# Fitting a minibinder to a BLUF domain

How does a small protein hold a surface that mixes aromatic rings, charged side chains and exposed backbone? It must cover the oily patches while giving buried polar groups partners to replace the water they lose. The target here is a BLUF domain-containing protein from Azospirillum, and the binder has 63 residues, arranged as a long loop followed by two helices.

Target sequence: MLFIRTDAVASDQELEAPMFLSRLVYFSHPVPLGNADVTDILTKSYANNYLENLTGALFYNGSWFVQVLEGARDIVTQMFLKISADPRHTGVTLMEFGTAQQRLFAEWEMRYIGAGPLQEAIIRKYMPAGFDPTVIAESAAMVRLLRELADATPPDPSPRS

Starting binder: MSSDDFKDLDLSFPRGIRTYEEMYEVLLEIYEKNLKKAEKEGKEEAIKFLKQLFSKMMLVLFN

Modelled complex:
Amino acid sequence: MLFIRTDAVASDQELEAPMFLSRLVYFSHPVPLGNADVTDILTKSYANNYLENLTGALFYNGSWFVQVLEGARDIVTQMFLKISADPRHTGVTLMEFGTAQQRLFAEWEMRYIGAGPLQEAIIRKYMPAGFDPTVIAESAAMVRLLRELADATPPDPSPRS
Amino acid sequence: MSSDDFKDLDLSFPRGIRTYEEMYEVLLEIYEKNLKKAEKEGKEEAIKFLKQLFSKMMLVLFN
């Protein structure tokens, strides 16, 4: 079957100013996932973000998802409804959904944040028992932590130009 | 899945991709970088995961 969405890479989608820019931050518990499930989650997250002019980040350490989504208010709403209905995680907890003045992950369709040794060292500095989003009271603190974790392993210097 | 094999992967996708050629180059770059690292470190589950991920992405984004 031909991929119906391949034409969505067309340049006419390059710039749409959202009526209202919004940011959403949530965390959740993944159920036990096989490679096919993780592959599906990552592929759809990237494709949807690309197609819908979303930016953001995804943290995954095997026990927790934390995701930031930024874009048009109606699109972010619809995406979160789909995410919250996904049976591959439980305990979906919204930390923030509100108007944003600027994208905090503007360079990224998806900034992936794993929990490698550098991230674990940073996490243990703030949370000696390990990563636990339930003890982070403010979404702004969560986003600052995610950016620090991301910056610990700077992206490959071959960004698209 | 909670394997340590996935913790060091760099699966970030930059914004601003405009053409199929650019998308293909970005996907190959992400794939090859992570595959080399996983092979060097002998992380067989990460190798299997990377192959599945990029096969699916190629199917979804290209013919």

All structures and binding effects described here are computed, and none has been checked by experiment. Each round makes replacements in the reference, the best binder so far, and is judged against it.

## The loop and the second helix

What happens with Lys7→Asp and Leu61→Phe? In the binder's loop, Lys7 only grazes target Asn61 and Gly114 to Gly116, while Leu61, in the second helix, rests on target Tyr46. The pair is computed to be strongly favorable and becomes the reference. Asp7 settles against target Ala115, and Phe61 reaches Ala47 as well as Tyr46, although binder Arg15 loses its salt bridge to target Glu109. The ring plausibly covers the target helix better, but this round cannot divide the credit.

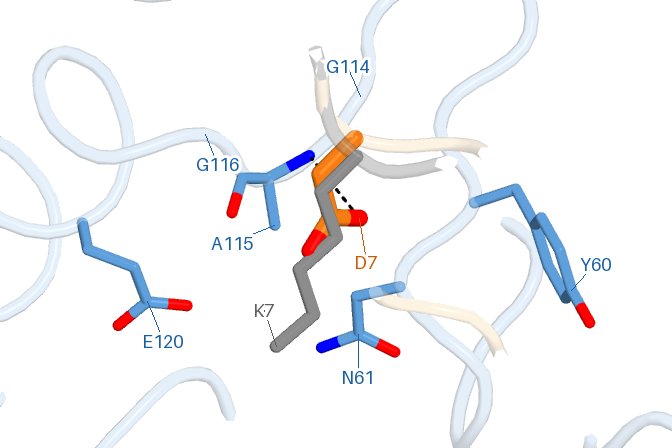
Lys7→Asp near target Asn61, Ala115 and Gly116, with the old side chain gray, the new one orange and target residues blue. Each close-up shows one of several predicted models, with close polar atoms joined by dashes; only those that persist from model to model count as bonds in the text.

What does Phe6→Glu do to the loop? Phe6 lies against target Val38 and Tyr60, and its backbone hydrogen-bonds to Tyr112. The replacement is predicted to be neutral, so the reference stays. Glu6 merely brushes target Asn35 and Tyr112, but new hydrogen bonds elsewhere may compensate: binder Asp7 to target Gly116, and binder Lys56 to target Ala36 and Thr39.

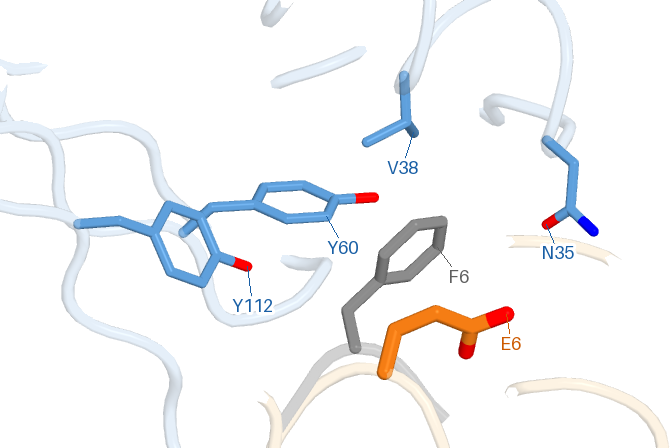
Phe6→Glu beside target Asn35, Val38, Tyr60 and Tyr112.

How does the loop respond to Arg15→Asn? The arginine lies across target Thr55, Arg103 and Glu107 to Glu109, hydrogen-bonding to Asn53 and the backbones of Ala106 and Glu107. This variant is expected to be a much weaker binder and is dropped. No reliable bound arrangement emerges, probably because asparagine is too short to span that patch and brings no positive charge to the nearby glutamates.

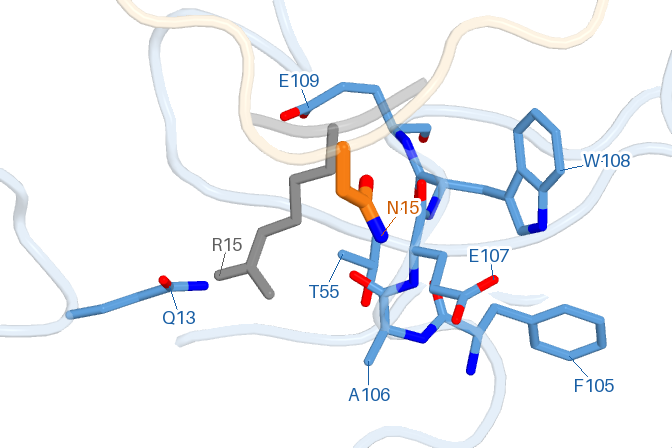
Arg15→Asn overlaid on the earlier pose, with target Thr55, Glu107, Trp108 and Glu109.

What follows from combining Met1→Leu, Ile17→Ala and Gln52→Glu? In the loop, Met1 skims target Leu33 and Asn35, and the Ile17 backbone hydrogen-bonds to target Tyr50. Gln52, in the second helix, hardly reaches target Asn35, Ala36 and Thr39. The combination is predicted to be beneficial and is carried forward. Leu1 and Ala17 behave like their predecessors, whereas Glu52 fits against target Ala36 and Thr39, hydrogen-bonding to the latter. Binder Lys56 also gains hydrogen bonds to both. Closer contact between the helices is a plausible cause, though no replacement is tested alone.

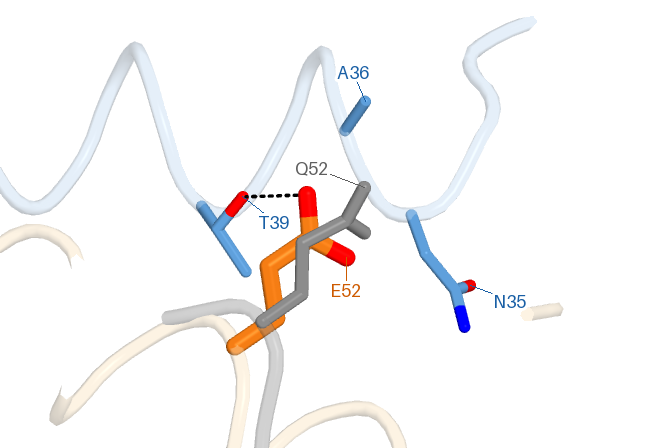
Gln52→Glu facing target Asn35, Ala36 and Thr39.

How do Arg18→Phe, Phe49→Tyr and Glu52→Val fare together? Loop residue Arg18 grazes target Ala8. In the second helix, Phe49 sits on target Asn35, Val38 and Thr39, and Glu52 hydrogen-bonds to Thr39. The set is computed to be highly unfavorable and is discarded, with no dependable complex to inspect. Valine cannot make the glutamate's hydrogen bond, and the tyrosine hydroxyl may lack a partner, but either explanation is tentative.

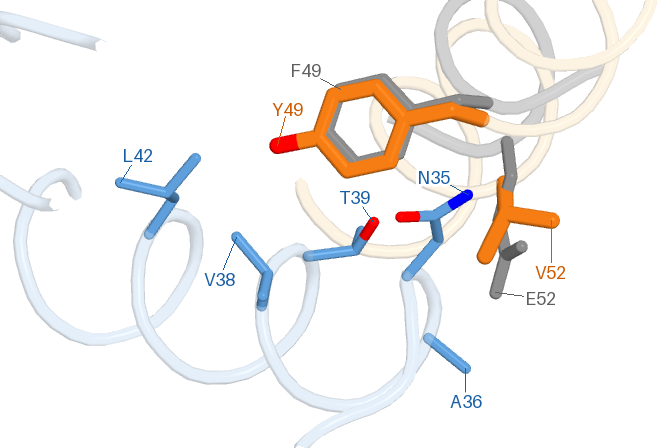
Phe49→Tyr and Glu52→Val with target Asn35, Ala36, Val38 and Thr39.

What about Gly16→Ala with Lys56→Arg? Gly16, in the loop, has only glancing contact with target Glu109. Lys56 lies along target Thr39 and Thr43, hydrogen-bonding to Thr39 and the Ala36 backbone. A much weaker binder is expected, and the reference stands. The variant cannot be placed with confidence. Alanine may restrict a bend that glycine allows, or arginine's broad tip may not fit where lysine's does.

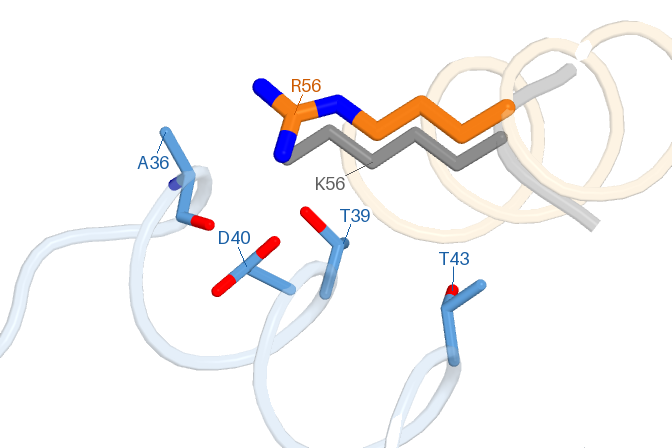
Lys56→Arg overlaid on the earlier pose, with target Ala36, Thr39, Asp40 and Thr43.

## Around target Tyr46 and Tyr50

Does Arg18→Lys matter? Arg18 sits at the edge of the interface, just brushing target Ala8. The change is predicted to be neutral and is not kept. Lys18 makes similarly faint contact, now with target Tyr50, so exchanging one positive side chain for another probably disturbs little.

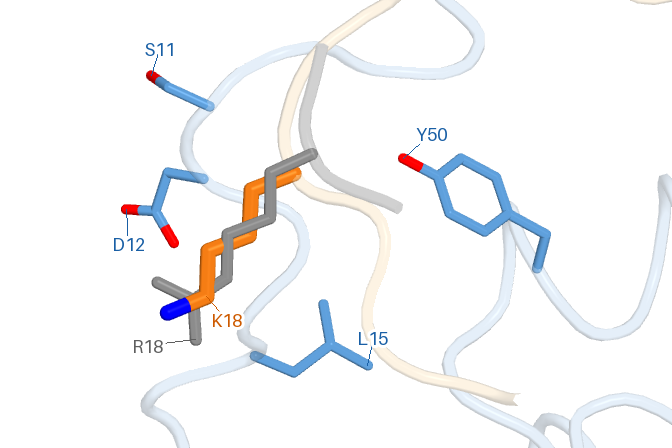
Arg18→Lys near target Ser11, Asp12, Leu15 and Tyr50.

What is the effect of Ala17→Phe next door? Ala17 meets target Tyr50 through a backbone hydrogen bond. The replacement is computed to be strongly unfavorable, so alanine stays. Phe17 scarcely touches Tyr50, the hydrogen bond disappears, and binder Asp10 comes close to the like charge of target Asp156. Since both isoleucine and alanine permit the bond, the larger ring may be displacing the loop.

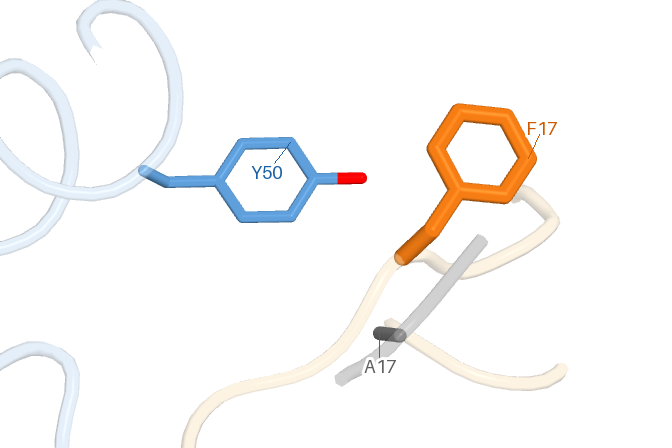
Ala17→Phe beside target Tyr50.

Where do Asp7→Phe, Pro14→Arg and Phe61→Leu lead? In the reference, Asp7 rests on target Gly116 and Pro117, Pro14 on target Trp108, and Phe61 on target Tyr46, Ala47 and Tyr50. Together they are predicted to be deleterious and are set aside. Phe7 moves onto target Tyr60, Asn61 and Ala115, and Arg14 keeps Trp108 while adding a salt bridge to target Glu107. Leu61, however, misses Tyr50, and binder Leu11 loses its backbone hydrogen bond to Tyr46. Losses around these tyrosines may outweigh the gains.

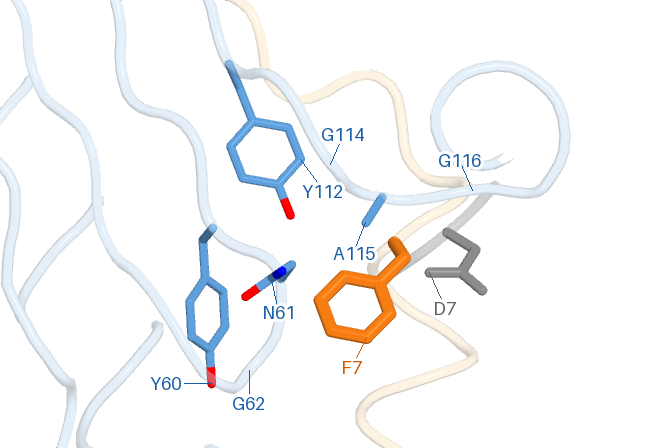
Asp7→Phe with target Tyr60, Asn61, Ala115 and Gly116.

And if Phe61→Leu comes with Leu1→Met? Phe61 spans the two target tyrosines and Ala47, while Leu1 only skims target Leu33 and Asn35. The variant is expected to be a weaker binder, leaving the reference unchanged. Met1 makes only light contacts, and again both the contact of position 61 with Tyr50 and the hydrogen bond from binder Leu11 vanish. The repetition suggests that the ring matters, although it is never changed alone.

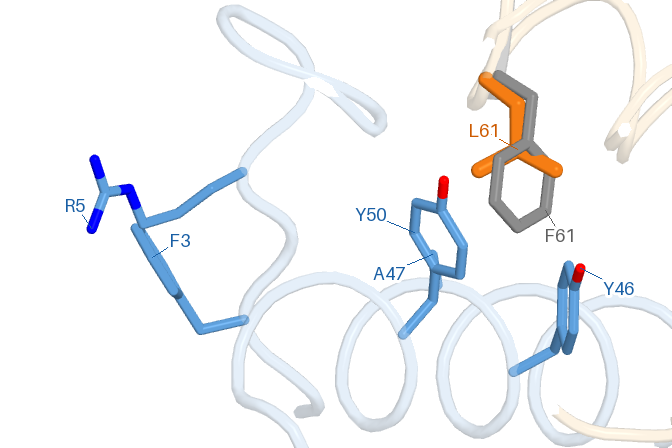
Phe61→Leu against target Tyr46, Ala47 and Tyr50.

## Along target Thr39 and Thr43

What does Lys56→Pro do within the second helix? Lys56 hydrogen-bonds to target Ala36 and Thr39 and leans on Thr43. Proline is computed to be very unfavorable and is rejected. No trustworthy bound structure results. Proline lacks both lysine's amino group and the backbone NH that a helix uses, so it probably harms the contacts and the fold together.

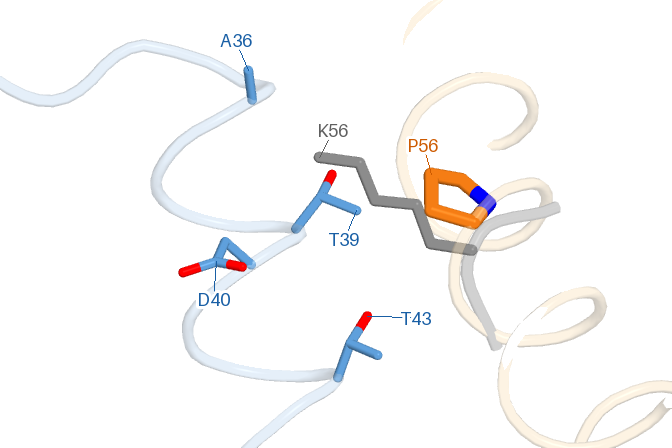
Lys56→Pro opposite target Ala36, Thr39, Asp40 and Thr43.

How does the binder take Arg18→Glu, Tyr20→Met and Leu53→Met? Arg18 grazes target Ala8, Tyr20 in the first helix touches target Thr6, and Leu53 in the second nestles against target Thr39 and Leu42. The trio is predicted to be severely deleterious and goes no further. Its placement is too uncertain for contacts to explain why. Reversed charge, a lost ring and altered helix packing are all candidates.

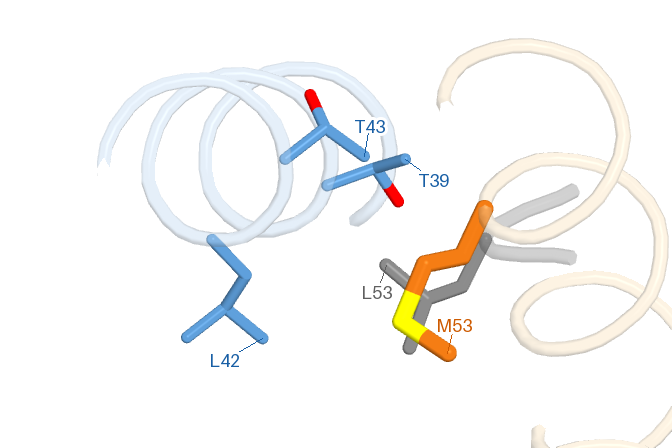
Leu53→Met with target Thr39, Leu42 and Thr43.

What comes of Leu53→Ser plus Lys56→His? These neighbors on one helical face together cover target Thr39, Leu42 and Thr43. The expected result is a far weaker binder, so neither is retained. The model finds no convincing complex. Serine removes much of the hydrophobic surface and histidine lacks lysine's reach, and either could be responsible.

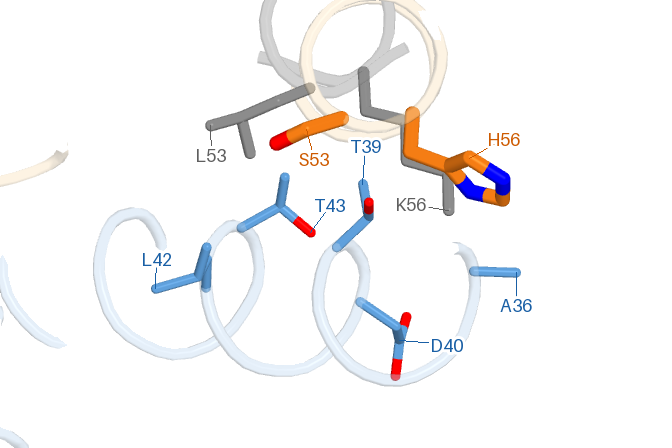
Leu53→Ser and Lys56→His along target Thr39, Asp40, Leu42 and Thr43.

What changes with Leu1→Met, Asp7→Phe and Val60→Thr? Leu1 brushes target Leu33 and Asn35, Asp7 meets target Gly116 and Pro117, and Val60, in the second helix, touches target Thr43. The set is predicted to be neutral, and the reference holds. Met1 has no lasting contact, Thr60 keeps Thr43, and Phe7 covers target Tyr60 to Gly62 and Ala115, with backbone hydrogen bonds to Ala115 and Gly116. These positions seem tolerant, which further implicates Phe61→Leu in the earlier losses.

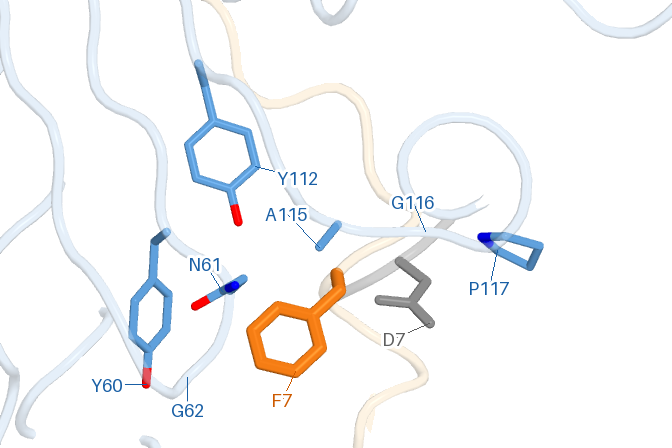
Asp7→Phe among target Tyr60, Asn61, Gly62, Ala115 and Gly116.

## The target strand and the binder's helices

What results from Arg15→Asn, Glu52→Lys and Lys56→His? Arg15 spans the patch around target Trp108, while Glu52 and Lys56 both hydrogen-bond to target Thr39. The combination is computed to be strongly unfavorable and is not adopted. The binder takes a different pose: Asn15 has no stable partner, Lys52 pairs with target Glu109, and His56 meets target Tyr46 and the Met110 backbone. These new contacts apparently cannot make up for disrupting the original ones.

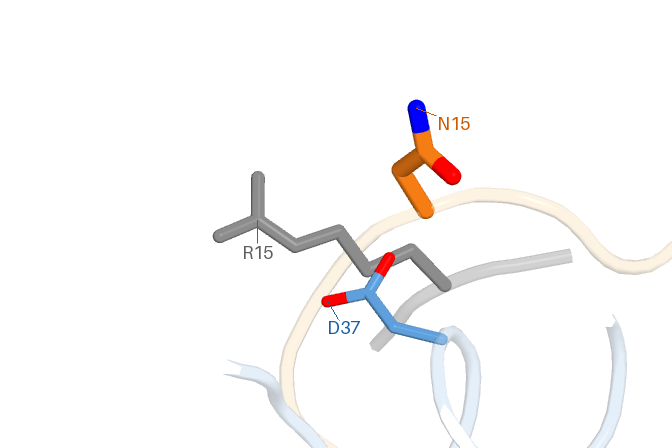
Arg15→Asn with target Asp37, the old binder overlaid on the new pose.

How do Phe13→Met, Arg15→Leu and Leu53→Phe affect the fit? Phe13 lies on target Tyr46 and Glu109 and pairs its backbone with the target strand at Glu109 and Met110. Arg15 holds the adjoining patch, and Leu53 meets target Thr39 and Leu42. This set is predicted to be highly deleterious and is dropped, with no credible pose. Leucine cannot supply arginine's side-chain hydrogen bonds, and Phe53 may crowd the helices, but the individual effects remain unresolved.

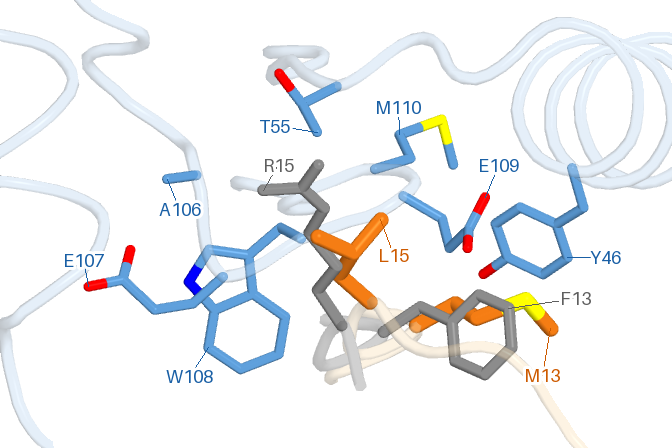
Phe13→Met and Arg15→Leu near target Tyr46, Trp108, Glu109 and Met110.

What does Leu27→Ile do in the first helix? Leu27 has no persistent contact with the target. The variant is expected to be a stronger binder and becomes the reference. Ile27 makes no steady contact either, and binder Val60 leaves target Thr43, so the contacts do not explain the gain. A shift in the binder's internal packing is one possibility.

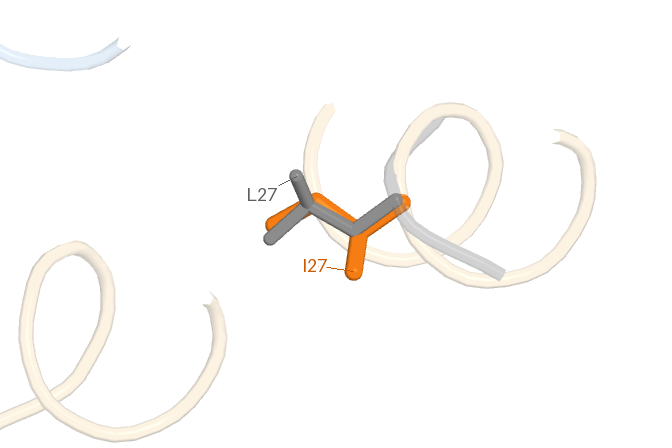
Leu27→Ile, with no target residue close enough to draw.

How does Met57→His play out in the second helix? Met57 lies against target Thr43 and Tyr46. Histidine is computed to be very unfavorable, and methionine stays. His57 keeps Thr43 but loses Tyr46, while binder Glu52 loses its hydrogen bond to target Thr39. A rigid, polar ring probably fills this space less well than a flexible, nonpolar chain.

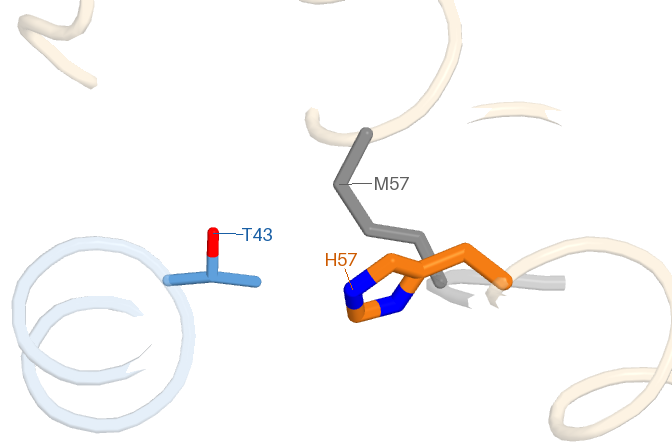
Met57→His with target Thr43, the old binder overlaid on the new pose.

## The whole interface

The best design carries Met1→Leu, Lys7→Asp, Ile17→Ala, Leu27→Ile, Gln52→Glu and Leu61→Phe. It is expected to be a much stronger binder than the start, and its interface is modeled with confidence.

Final binder: LSSDDFDDLDLSFPRGARTYEEMYEVILEIYEKNLKKAEKEGKEEAIKFLKELFSKMMLVFFN

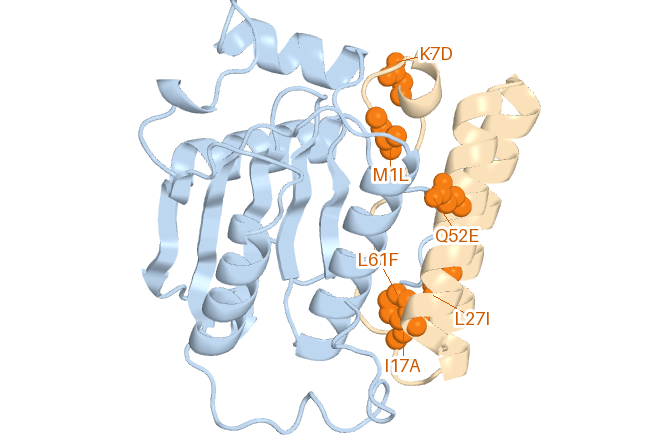
The final complex, with the target pale blue, the binder pale orange and side chains that differ from the start as orange spheres.

The predictions favor a binder that holds this target in two places. One is the loop from Leu11 to Arg15, running along target Glu107 to Tyr112. Here they favor keeping the backbone pairing of Phe13 and a long, hydrogen-bonding arginine at 15. Position 17 should leave its backbone free to reach target Tyr50, as alanine and isoleucine do.

The other is the binder's second helix. The favored face has hydrophobic Phe49 and Leu53 against target Val38, Thr39 and Leu42, flexible Met57 against Thr43 and Tyr46, and aromatic Phe61 spanning Tyr46 and Tyr50. Alongside, binder Glu52 and Lys56 hydrogen-bond to target Thr39. The evidence is direct for binder positions 15, 17, 56 and 57, while the others rest on contacts and combined replacements.

Binder positions 1, 6, 7 and 60 appear more forgiving, 18 accepts lysine, and isoleucine is preferred at 27, away from the interface. The predictions argue against shortening Arg15, placing a bulky ring at 17, putting proline at 56, or adding polar side chains to the hydrophobic middle of the second helix.